Scientist: The target is UPF0102 protein H0V00_01605, from the Terrabacteria group.

Target sequence: MTRTARQGLGAAGERLARRHLEEQGFTFLAANWRYAGGELDLVMRDGDVLIFVEVKTRRGERLGAAEESLTPVQAGRLLRAAQLFLAARPEFADTFWRIDLMAITLGPSGAVSRLTHIPNAVQSP

Starting minibinder: MFTEEDREEIREARREKRRTQKELREELREAGVSEGAIERRLEQLRRQFNGMAERYSRAVDAR

Co-folded model of the target and the binder:
Amino acid sequence: MTRTARQGLGAAGERLARRHLEEQGFTFLAANWRYAGGELDLVMRDGDVLIFVEVKTRRGERLGAAEESLTPVQAGRLLRAAQLFLAARPEFADTFWRIDLMAITLGPSGAVSRLTHIPNAVQSP
Amino acid sequence: MFTEEDREEIREARREKRRTQKELREELREAGVSEGAIERRLEQLRRQFNGMAERYSRAVDAR
Repeated sequence: MTRTARQGLGAAGERLARRHLEEQGFTFLAANWRYAGGELDLVMRDGDVLIFVEVKTRRGERLGAAEESLTPVQAGRLLRAAQLFLAARPEFADTFWRIDLMAITLGPSGAVSRLTHIPNAVQSP
Repeated sequence: MFTEEDREEIREARREKRRTQKELREELREAGVSEGAIERRLEQLRRQFNGMAERYSRAVDAR
């Protein structure tokens, strides 16, 4: 898969995830945030809570449990990125936050075949 | 049942946790965060990481 095709699939998934969450009443803060080697797909708000959303997008009809869960390594990378985001924004020093996972499967036409939102995919303290 | 892939996942995750703590401490100091607040954030990170590792281990044992 070329870099452009990979970027296109991920970008499509992120746009779909953002639209879905906005329809649920979340507000958008940032996409594709990168700092100090940390990466965050989406940063949203639900009222007073910051939500860091990891988006996993794939094509096909088959869903694996791996796409609907986070491994310890993946969770660790997201925890680091979330903490870096918070450090860069002092206004969020006392803000509640969590990490969610959104798994999106696209069908042959590019339409959403399945969307699964897993709140608190990394256990909050 | 733990496979070699499961063990490698845990080992890599521990390396990631160590790197994260070091890097986060440095970034927070540079941002002017107090040492007390830094330690609270690092403790939170350790608890969340440990919780995820424990959940992963239980899921693996249930297979």

All structures and effects on binding here are computed, and none is measured.

The first variant combines Glu23Arg, Glu27Asp and Tyr56Phe in the binder. How does it fare?

Colleague: It is a poorer predicted binder, with no reliable placement. Originally, Glu23 forms a salt bridge with target Arg80, Glu27 hydrogen-bonds to target Tyr35, and Tyr56 rests against target Pro72. Charge reversal or shorter reach could hurt, but neither is isolated.

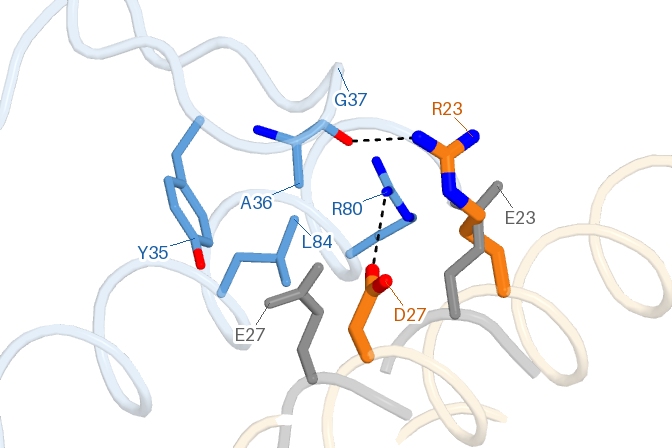
Glu27Asp and Glu23Arg near target Tyr35, Arg80 and Leu84, with old side chains gray, new ones orange and target residues blue. Here and below, any dashes link polar atoms that lie close in one sampled model; the discussion ignores those that don't recur across predictions.

Scientist: What about Glu23Leu alone, in helix 1?

Colleague: It is far superior by the score and becomes the parent sequence. Leucine gives up the salt bridge and only grazes target Ala36, Arg80 and Leu84. However, binder Glu16 gains salt bridges to target Arg77 and Arg80, and binder Ile10 reaches target Pro72. The benefit may therefore be indirect.

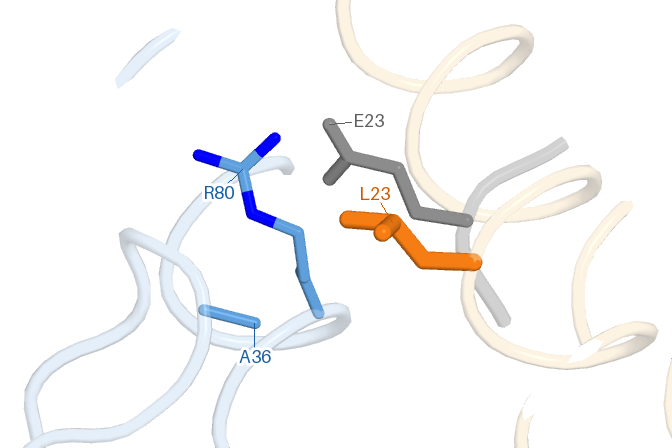
Glu23Leu beside target Ala36 and Arg80.

Scientist: And Glu9Leu with Phe49Tyr, one in each helix?

Colleague: The pair is computed to be strongly unfavorable. Leucine cannot keep Glu9's hydrogen bonds to target Thr71 and the Val73 backbone. Tyr49 adds one to the backbone of target Gly76, but either change could be responsible.

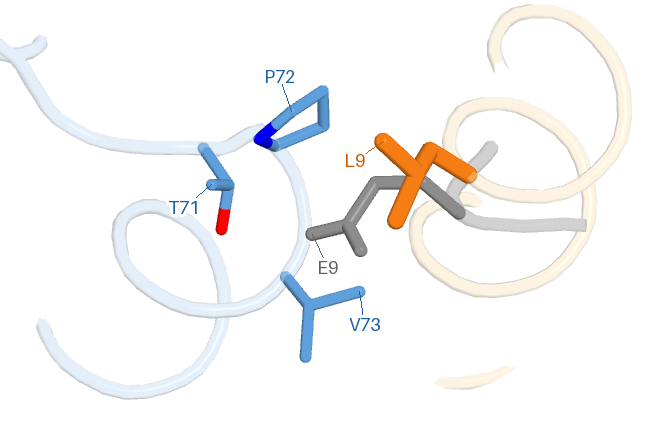
Glu9Leu beside target Thr71, Pro72 and Val73.

Scientist: How do Ile10Thr and Gln48Arg do?

Colleague: They make a much poorer predicted binder, whose position is uncertain. In the parent sequence, Ile10 touches target Pro72 and Gln48 touches target Leu79. Added polarity or charge may suit these nonpolar partners badly.

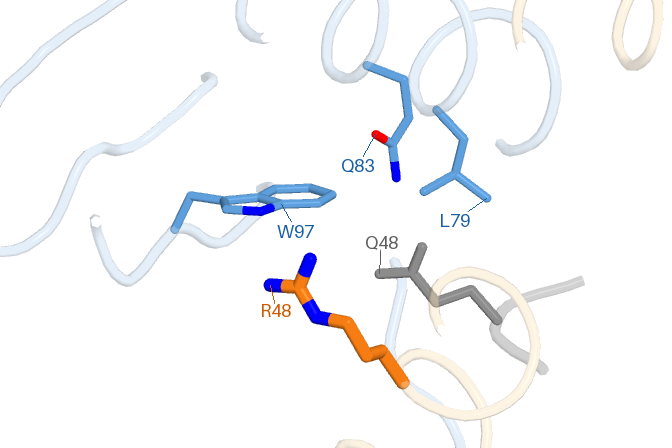
Gln48Arg, overlaid on the earlier pose, near target Leu79, Gln83 and Trp97.

Scientist: What happens with Glu9Gln and Arg41Lys?

Colleague: That variant is far inferior by the score. Gln9 preserves the hydrogen bonds to target Thr71 and Val73, and Lys41 the one to target Gln83, so these contacts don't explain it. Elsewhere, binder Glu16 loses its salt bridge to target Arg77 and binder Leu45 leaves target Leu79, which may contribute.

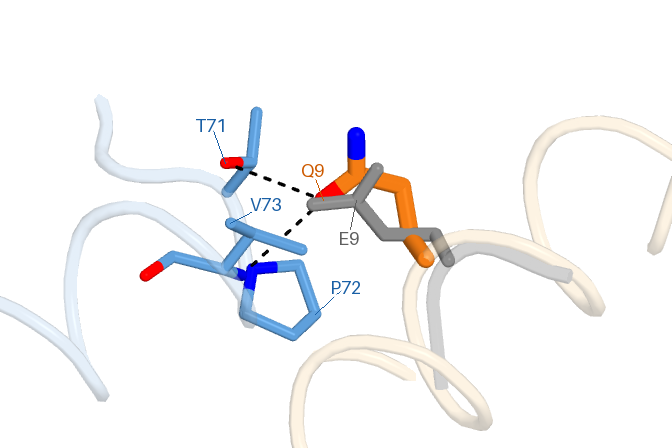
Glu9Gln beside target Thr71, Pro72 and Val73.

Scientist: What about Ala13Leu in helix 1 and Ala37Arg in helix 2?

Colleague: This is a better predicted binder, and both changes carry forward. Ala13 touches target Pro72 and Val73, whereas Leu13 touches only the proline, perhaps covering its ring more fully. Position 37, previously without a steady partner, now brushes target Asp94. Neither change can take sole credit.

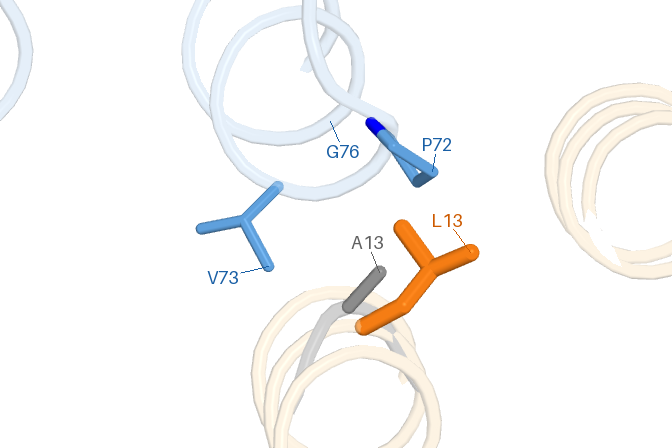
Ala13Leu near target Pro72, Val73 and Gly76.

Scientist: And Glu9Met, Glu16Asp and Arg41Ala together?

Colleague: They are computed to be highly unfavorable, and no dependable pose emerges. The hydrogen-bonding side chains at 9 and 41 are gone. Glu16 lies against target Gly76 and Arg77 and pairs with Arg80, which the shorter aspartate may struggle to reach.

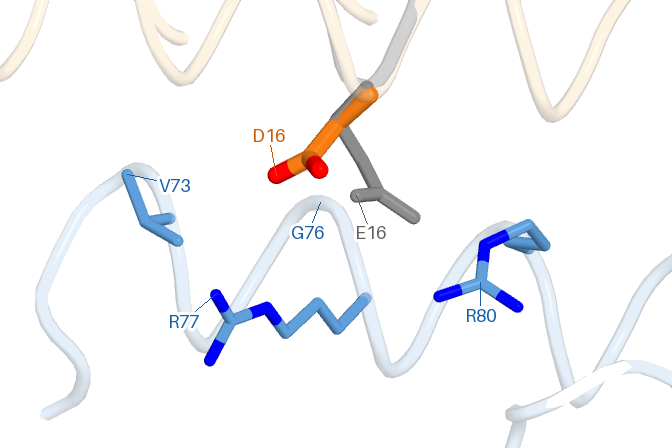
Glu16Asp, overlaid on the earlier pose, near target Gly76, Arg77 and Arg80.

Scientist: How about Arg41Glu with Leu45Gly, both in helix 2?

Colleague: The result is a far poorer predicted binder. Position 41 still hydrogen-bonds to target Gln83, now through its backbone, but glycine gives up nearly all of Leu45's packing against target Leu79 and Gln83. It may also loosen the helix.

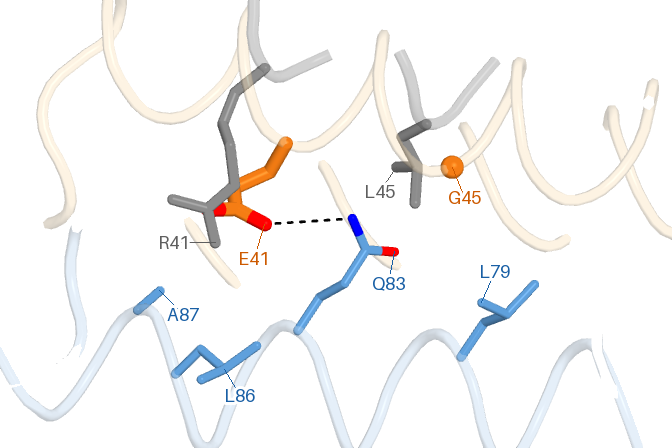
Arg41Glu and Leu45Gly near target Leu79, Gln83, Leu86 and Ala87.

Scientist: What do Glu9Met, Arg19Glu and Arg41Ser give?

Colleague: A variant that is superior by the score and becomes the parent sequence. Met9 touches target Pro72 without glutamate's hydrogen bonds, while Ser41 keeps a hydrogen bond to target Gln83 and packs against it. Arg19 bonds to the backbone of target Ala36 but sits near the like charge of Arg80. Glu19 has no steady contact, so relieved repulsion may help. The binder also shifts, moving its Glu16 from the target's arginines to Pro72 and Val73, and the causes cannot be separated.

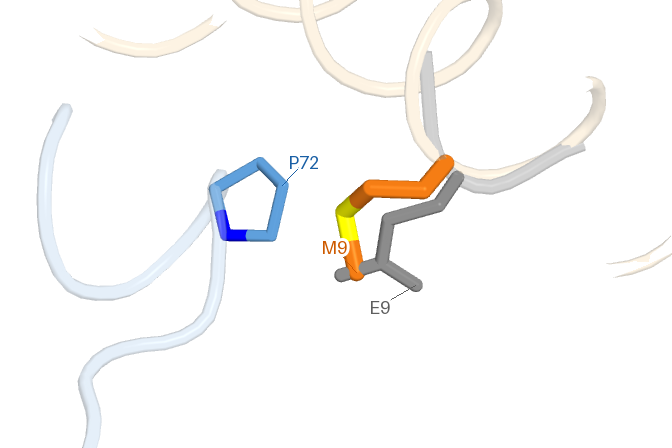
Glu9Met beside target Pro72, with the old binder overlaid on the new pose.

Scientist: And Glu16Tyr, Gln44Val and Met52Ile?

Colleague: Together they are computed to be unfavorable. The pose moves, and Tyr16 trades target Pro72 and Val73 for Arg77 and Arg80. Ile52 keeps methionine's target partners, Ala75 and Val122, and adds Pro72. Val44, however, loses the hydrogen bond to target Gln83 and the contact with Pro125, possibly outweighing those gains.

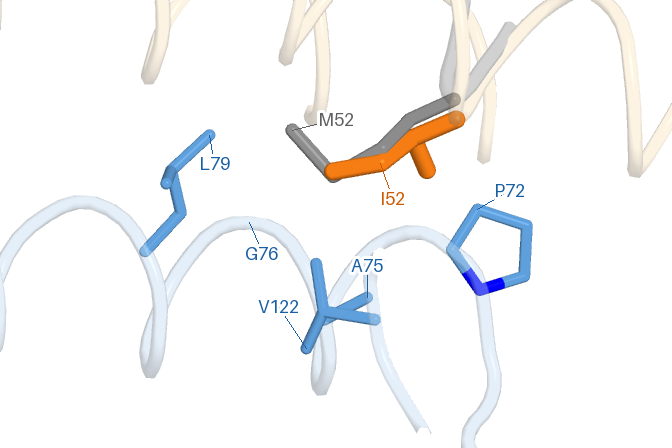
Met52Ile near target Pro72, Ala75 and Val122, with the old binder overlaid on the new pose.

Scientist: What does Ser41Ala do alone?

Colleague: It is about level by the score, so serine stays. Alanine still rests against target Gln83 without the hydrogen bond, suggesting that this bond contributes little.

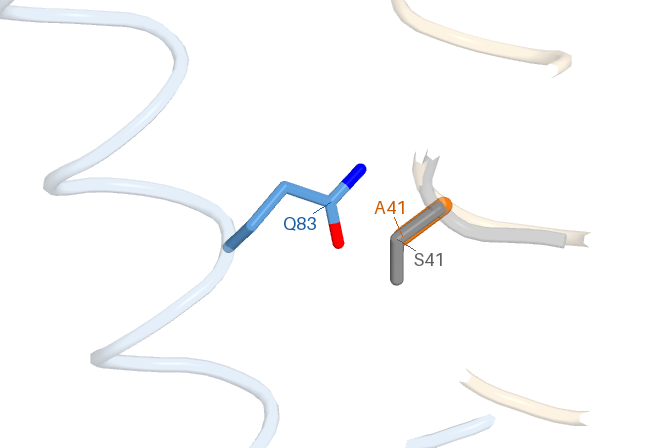
Ser41Ala beside target Gln83.

Scientist: And Phe49Tyr by itself?

Colleague: It gives a much poorer predicted binder. Tyrosine keeps the contact with target Leu79 and adds a hydrogen bond to the Gly76 backbone, while binder Arg55 loses its bond to target Asn120. Burying a hydroxyl may cost more than the new bond repays, which would also fit the earlier Tyr49 variant.

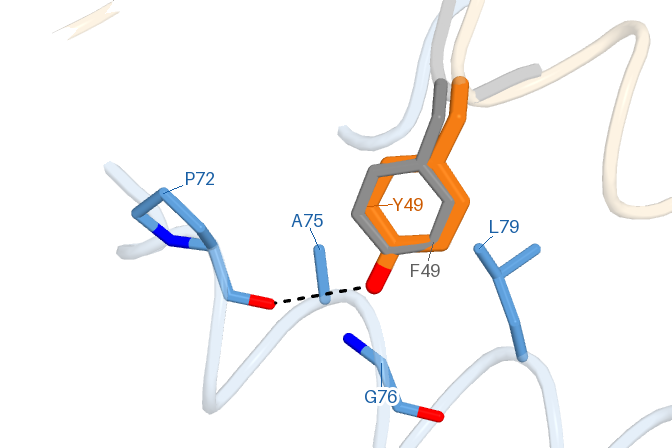
Phe49Tyr near target Pro72, Ala75, Gly76 and Leu79.

Scientist: How does Glu16Leu fare?

Colleague: By the score it is far inferior. The binder shifts, and Leu16 meets target Gly76 and Arg77 instead of Pro72 and Val73. Binder Thr20 loses target Gly76, and binder Leu23 loses target Arg80. Every variant replacing Glu16 moves or unsettles the pose, so glutamate's length and charge may help position helix 1.

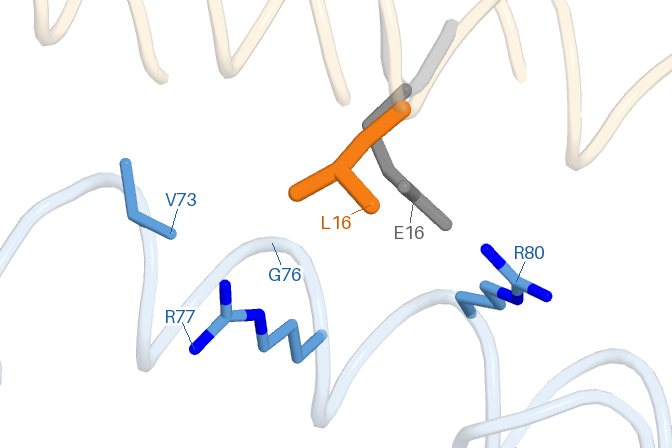
Glu16Leu near target Val73, Gly76, Arg77 and Arg80, with the old binder overlaid on the new pose.

Scientist: What about Leu24Ile, further along helix 1?

Colleague: It is computed to be strongly unfavorable, leaving no trustworthy placement. Leu24 nestles against target Arg80 and Gln83. Isoleucine is the same size but branches nearer the backbone, so shape or helix preference probably matters.

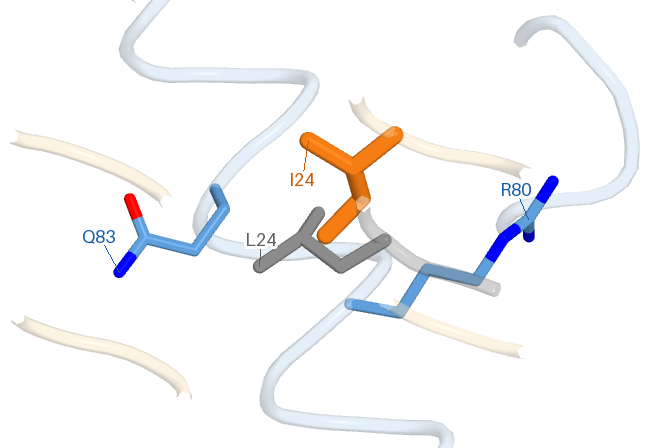
Leu24Ile beside target Arg80 and Gln83.

Scientist: And Leu24Glu, Arg47Leu and Arg55Leu?

Colleague: That is a far poorer predicted binder, again without a clear pose. Besides replacing Leu24 with a charged residue, it removes the Arg55 side chain, which hydrogen-bonds to target Gln123 and the Asn120 backbone. Arg47 only skims target Pro125, so the other two are likelier causes.

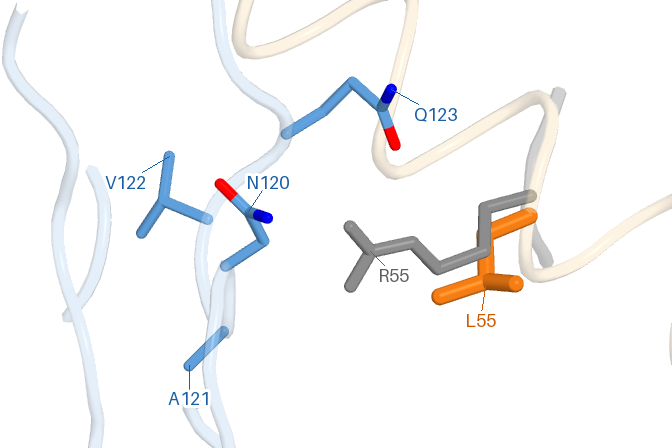
Arg55Leu, overlaid on the earlier pose, near target Asn120, Val122 and Gln123.

Scientist: What does Leu23Lys do?

Colleague: It is computed to be roughly neutral, and leucine stays. Lysine also lies against target Arg80, despite their like charges. Its hydrocarbon stem may stand in for leucine.

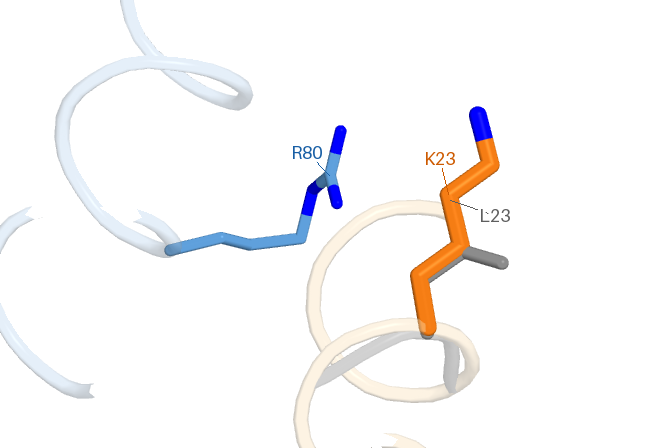
Leu23Lys beside target Arg80.

Scientist: Which design is best overall?

Colleague: The one carrying Glu9Met, Ala13Leu, Arg19Glu, Glu23Leu, Ala37Arg and Arg41Ser. It is a far better predicted binder than the start, with a confidently modelled interface.

Final sequence: MFTEEDREMIRELRREKRETQKLLREELREAGVSEGRIERSLEQLRRQFNGMAERYSRAVDAR

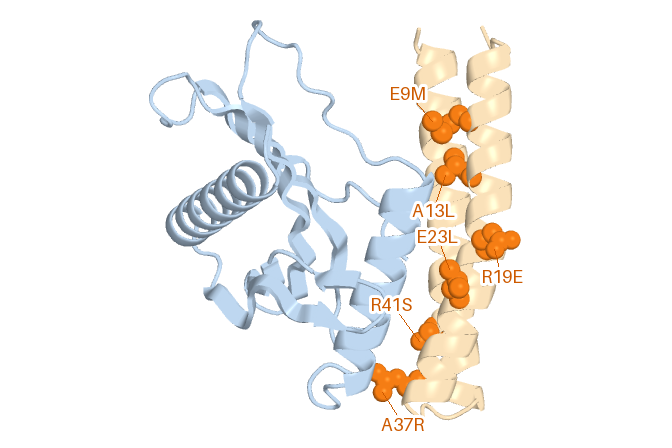
The final complex, with the target pale blue, the binder pale orange and side chains that differ from the start as orange spheres.

Scientist: So what does this target want from a binder?

Colleague: The predictions favor two helices packed along the target's helix from Pro72 to Leu84. In binder helix 1, Met9, Glu12, Leu13 and Glu16 gather around target Pro72, while Thr20, Leu23, Leu24 and Glu27 line target Arg80, with Glu27 supplying a salt bridge. In helix 2, Gln48 and Phe49 cover target Leu79, Met52 meets target Ala75 and Val122, and the polar Gln44 and Arg55 hydrogen-bond to target Gln83 and the C-terminal loop, respectively.

Single changes most clearly favor glutamate at binder position 16, leucine at 24 and phenylalanine at 49. Position 23 accepts leucine or lysine, and 41 accepts serine or alanine. The predictions argue against Glu23, Leu16, Ile24 and Tyr49 and, less directly, against stripping the side chain from Leu45. An extra hydrogen bond or salt bridge does not by itself make a better predicted binder.